The starting design was a nanobody (VHH) of 122 residues, modelled against a MaoC family dehydratase from Chryseobacterium. Nothing was measured experimentally; all structures and binding effects are computational predictions.

Target sequence: MITINSFDEYSSFVGKIIGTSDWHLVDQEQINKFAEATLDYQWIHVDKQKAESEGPFKSTIAHGYLLISLIPYLWKQIADVRNVKMEINYGIENFKFGQAVPVNSLIKLQATIKSVNNLKGTVKVIVEAKLFIKDYAKPAYVGDVVFLYHFI

Starting design: QVQLVESGGGLVQAGGSLRLSCAASGRTDSIDAMGWFRQAPGKERDIVAAIDLNDGEEYYADSVKGRFTISRDNAKNTVYLQMNSLKPEDTAVYYCNAESYDSGGYLIGQSWGQGTQVTVSS

Residues are numbered sequentially along each chain, not by an antibody scheme. The binder's framework and CDR3 lay against the target loop spanning K134 to K138. Binder E44, R45, D46 and D52 formed salt bridges with target K134, D135, K108 and K138, respectively. Binder F37, I47 and W112 rested on that loop, while binder Y106 reached target F57 and A100.

## Trial 1: E99->M

Binder E99, in CDR3, touched target Y136 and A137 and hydrogen-bonded to the A137 backbone. With E99->M, predicted binding came out weaker than for the parent sequence, here the starting design. No reliable pose emerged, probably because methionine could not replace the carboxylate's hydrogen bond.

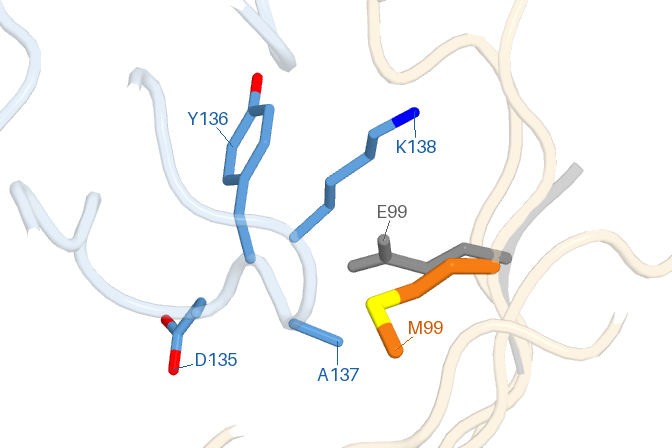
E99->M laid onto the parent pose, with the old side chain gray, the new one orange and target D135 to K138 blue. In every panel, a dashed line is a polar contact in that particular model; the description keeps to bonds found in a majority of the models.

## Trial 2: D52->R

Binder D52, in CDR2, paired with target K138. Against the parent sequence, the D52->R variant lost on predicted affinity. Its placement was uncertain, and the charge reversal likely turned attraction to the lysine into repulsion.

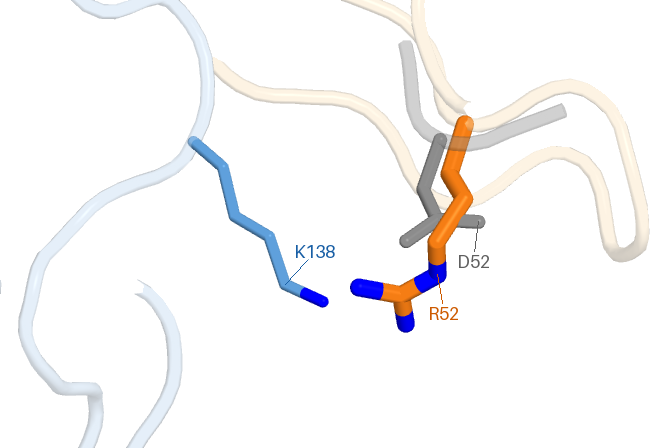
D52->R laid onto the parent pose beside target K138.

## Trial 3: Y101->Q

Binder Y101, in CDR3, leaned on target K138. When Y101->Q was tried, modelled binding held steady, and the mutation was not kept. Glutamine may be an adequate neutral neighbour for the lysine, but no dependable pose supported that idea.

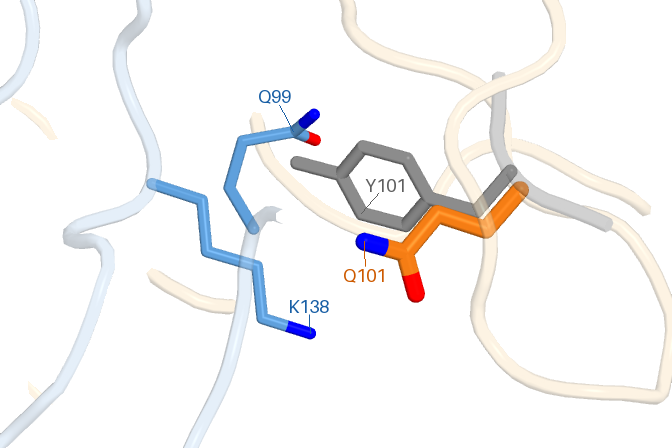
Y101->Q with target Q99 and K138.

## Trial 4: Y59->K

Binder Y59, in CDR2, lay against target K130 and P139. With Y59->K, computed binding came out weaker than for the parent sequence. The pose was unresolved; a positive charge plausibly suited neither the nearby lysine nor the nonpolar proline.

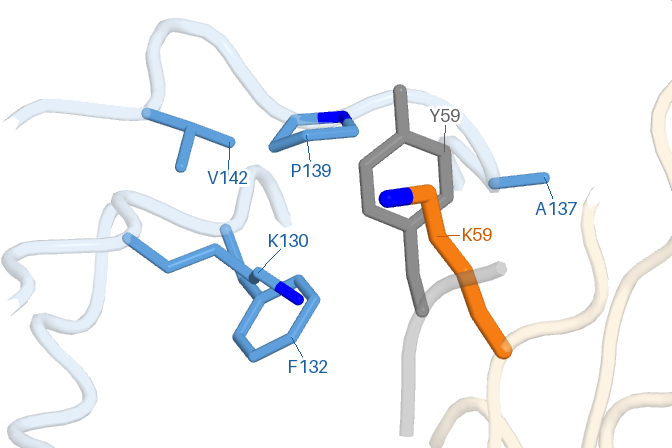
Y59->K with target K130, F132 and P139.

## Trial 5: D102->Y

Binder D102, in CDR3, only grazed target P56. Against the parent sequence, the D102->Y variant tied on predicted affinity and was set aside. The tyrosine found no lasting partner, suggesting that this side chain contributed little.

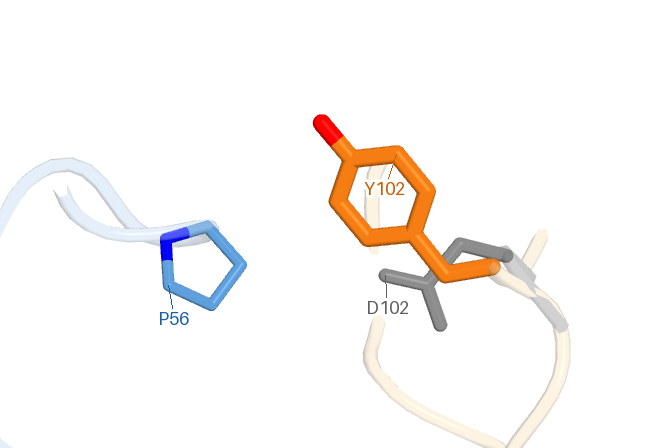
D102->Y with target P56.

## Trial 6: G104->F

Binder G104, in CDR3, had no persistent contact with the target. When G104->F was tried, modelled binding rose, and the variant became the parent sequence.

The phenylalanine made no steady contact either. Elsewhere, binder Y59 gained a hydrogen bond to target Q110, and the binder G105 backbone gained one to target K138. Binder R45 lost its backbone hydrogen bond to target K134, and binder I47 and A50 left target F132 and A137, respectively. Replacing a flexible glycine may have reshaped CDR3, though the contacts did not directly explain the gain.

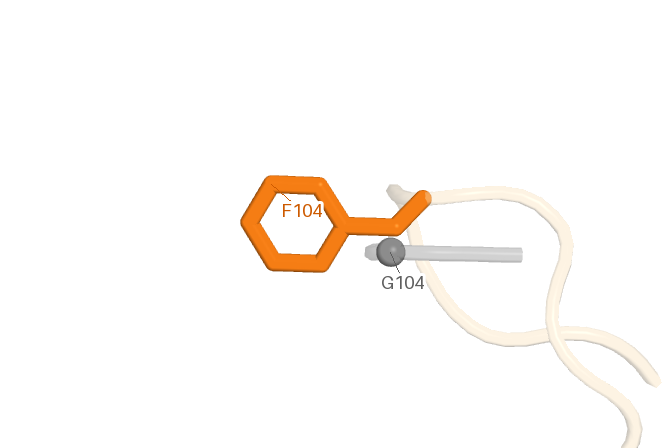
G104->F, with no target residue near enough to draw.

## Trial 7: E99->N

Binder E99 still touched target A137 and bonded to its backbone. With E99->N, predicted binding came out far weaker than for the parent sequence. The variant could not be placed with confidence. Asparagine is polar, but was probably too short, or without a charge too weak an acceptor, to preserve the bond.

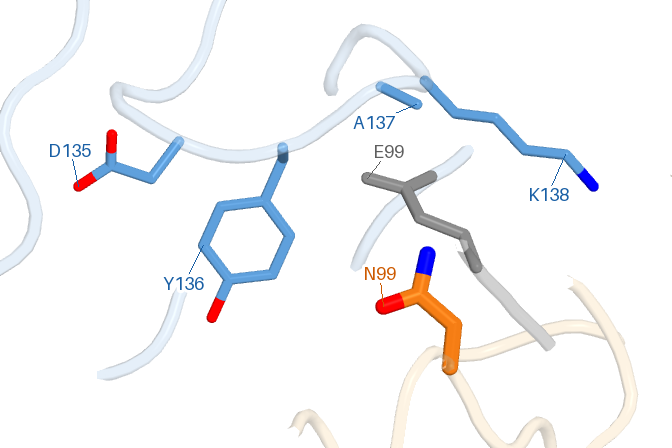
E99->N with target D135 to K138.

## Trial 8: L107->I

Binder L107, in CDR3, rested on target Y136 and made a backbone hydrogen bond to target Q99. Against the parent sequence, the L107->I variant tied on computed affinity and was not retained. Both interactions survived, with added packing of I107 on target Q99 and of binder Q110 on target Y136. The isomers apparently did much the same job.

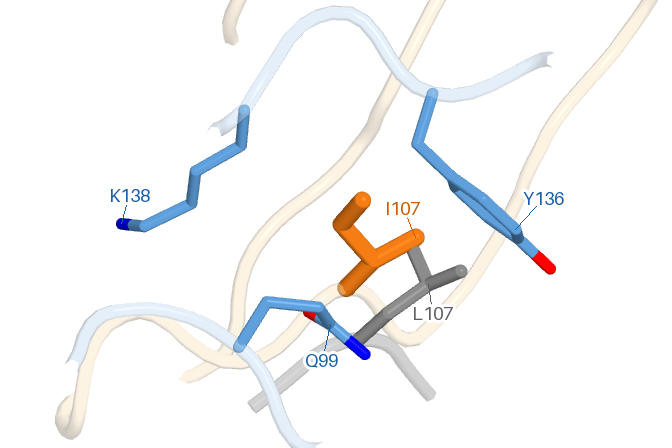
L107->I with target Q99, Y136 and K138.

## Trial 9: Q110->Y

Binder Q110, in CDR3, hydrogen-bonded to the backbone of target D135. When Q110->Y was tried, modelled binding dropped sharply. No trustworthy pose remained; the bulky ring likely could not reproduce the amide's bonding geometry.

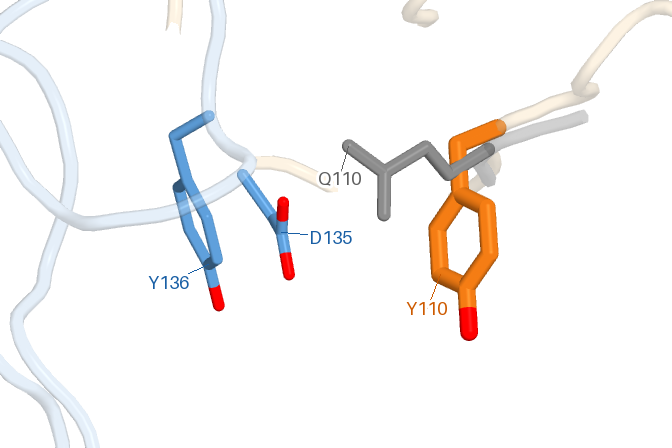
Binder Q110->Y with target D135 and Y136.

## Trial 10: E99->L

This mutation put leucine in place of the binder glutamate bonded to target A137. With E99->L, predicted binding came out far weaker than for the parent sequence. The pose was again uncertain. Together with methionine and asparagine, this suggested a need for the carboxylate's backbone bond.

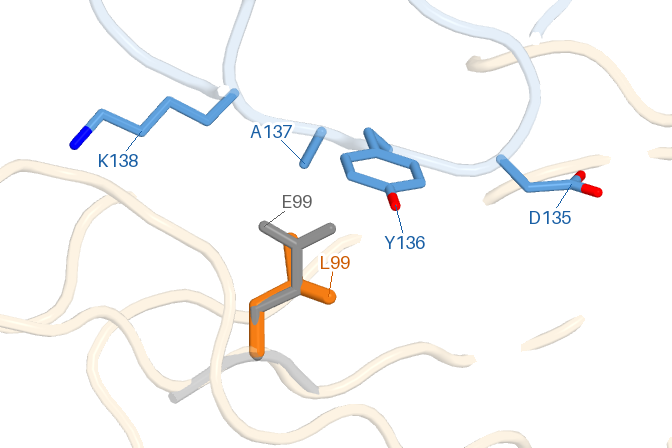
E99->L laid onto the parent pose beside target D135 to K138.

## Trial 11: L107->E

Binder L107 still contacted target Q99 and Y136. Against the parent sequence, the L107->E variant lost on predicted affinity. Glutamate kept the same contacts, so these did not explain the loss. Its negative charge may have been unwelcome near target D135.

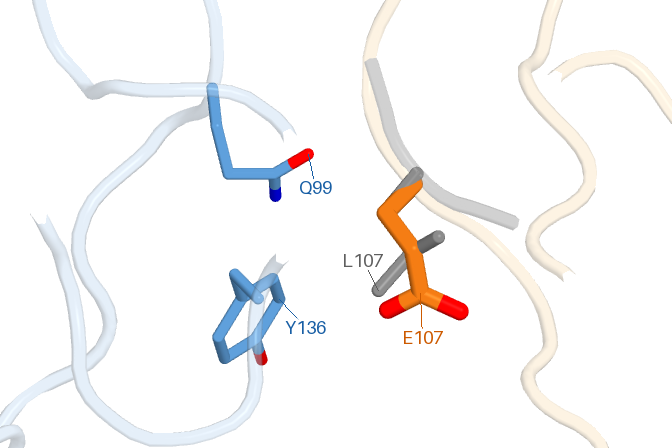
L107->E with target Q99 and Y136.

## Trial 12: L107->Y

The same binder leucine, lying against target Y136, was exchanged for an aromatic residue. When L107->Y was tried, modelled binding dropped. No clear pose was found, perhaps because the rigid ring crowded a space that accommodated leucine and isoleucine.

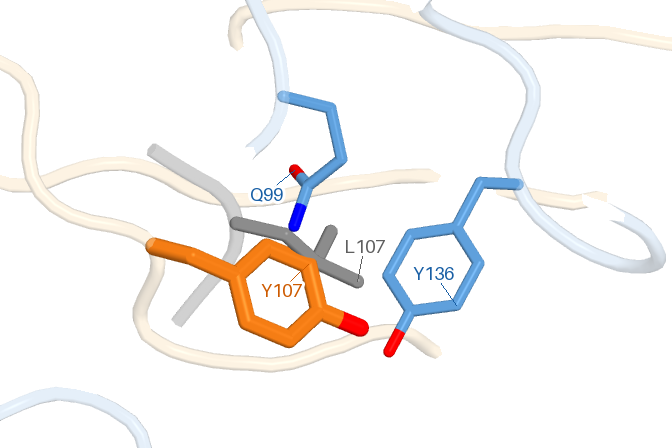
L107->Y with target Q99 and Y136.

## Trial 13: Y59->I

Binder Y59 now touched target F132 and hydrogen-bonded to target Q110. With Y59->I, predicted binding came out stronger than for the parent sequence, and the mutation was carried forward.

Isoleucine gave up the hydrogen bond and nestled against target F132 and P139. Binder I47 regained target F132, and binder G105 added a backbone hydrogen bond to target Q99. A compact hydrophobic side chain seemed to suit this largely nonpolar patch better than tyrosine or lysine.

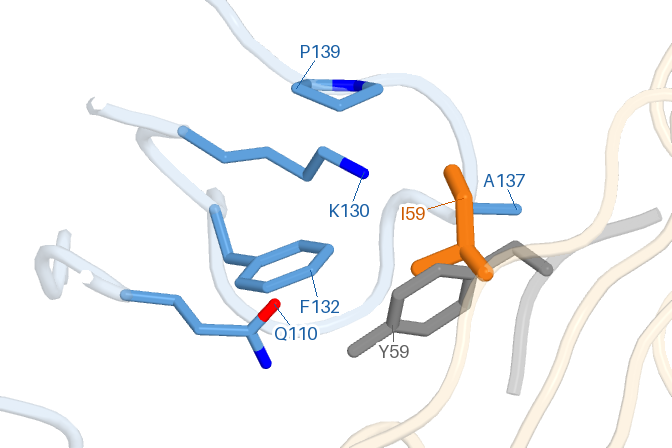
Y59->I with target Q110, K130, F132 and P139.

## Trial 14: L107->K

Binder L107 continued to meet target Y136 and, through its backbone, target Q99. Against the parent sequence, the L107->K variant won on predicted affinity by a wide margin and became the new parent.

Lysine preserved both interactions and added a hydrogen bond to the target D135 backbone. Its flexible hydrocarbon stem probably stood in for leucine, while its amine offered a donor that glutamate and isoleucine lack.

Elsewhere, the salt bridge from binder D52 to target K138 re-formed, and binder R45 came near the like charge of target K134. Binder F37 and I47 lost contact with target A137 and F132, respectively, and binder G105 lost its bond to target K138.

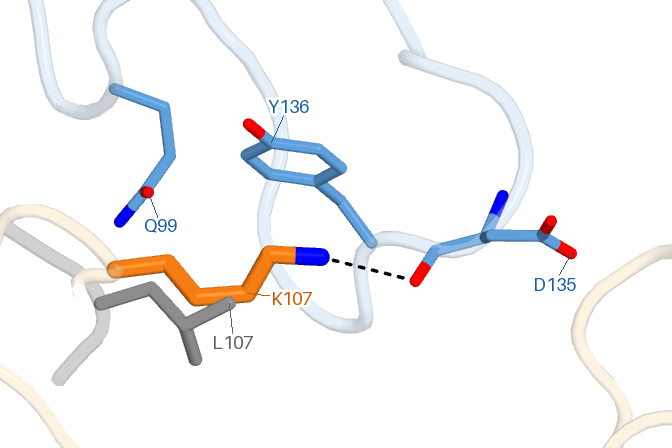
L107->K with target Q99, D135 and Y136.

## Trial 15: Y101->D

Binder Y101 still lay along target K138. When Y101->D was tried, modelled binding fell steeply. Despite the prospect of a salt bridge, no convincing pose appeared. Aspartate may have been too short to cover the lysine as tyrosine, and possibly glutamine, could.

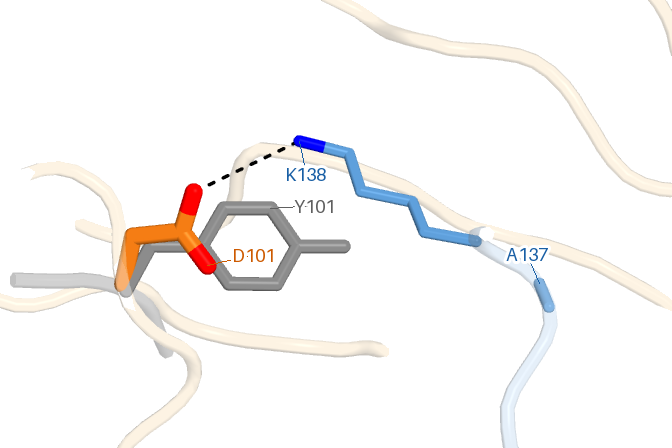
Y101->D with target A137 and K138.

## Trial 16: D52->E

Binder D52 was salt-bridged to target K138. With D52->E, predicted binding came out about equal to the parent sequence, which was retained. Glutamate only brushed K138, while binder G105 recovered its backbone bond to that lysine. This bond and the conserved negative charge may have offset the looser pairing.

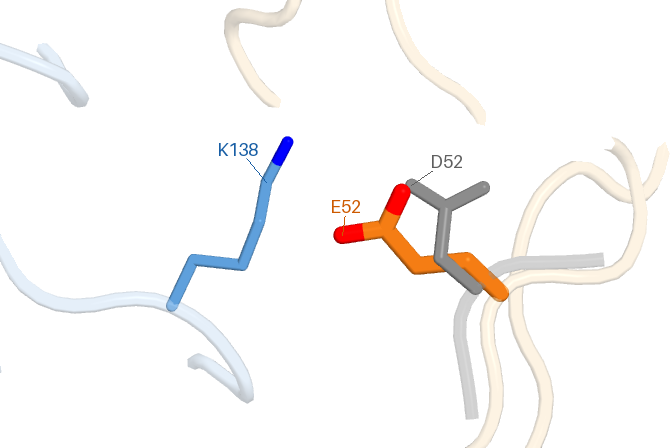
D52->E with target K138.

## Final design

The best design carried G104->F, Y59->I and L107->K. It was predicted to bind far better than the starting design, with a confidently modelled interface.

Final sequence: QVQLVESGGGLVQAGGSLRLSCAASGRTDSIDAMGWFRQAPGKERDIVAAIDLNDGEEIYADSVKGRFTISRDNAKNTVYLQMNSLKPEDTAVYYCNAESYDSFGYKIGQSWGQGTQVTVSS

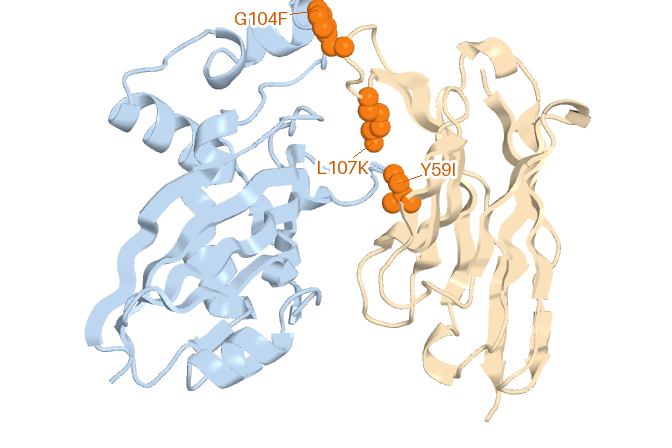
The final complex, with the target pale blue, the binder pale orange and the mutated side chains as orange spheres.

## What this target wants

The predictions favored a binder that grips the backbone of the target's K134 to K138 loop, with binder E99 bonding to target A137, and binder K107 and Q110 to target D135. Near target K138, they favored an acidic residue at binder position 52 and tyrosine or glutamine at 101. Isoleucine at binder 59 suited target F132 and P139, and phenylalanine at 104 helped, apparently indirectly. Binder F37, E44, R45, D46, I47, Y106 and W112 also formed the interface but were never varied.

The predictions disfavored replacing binder E99, putting positive charge at 52 or 59 or negative charge at 101 or 107, and introducing tyrosine at 107 or 110.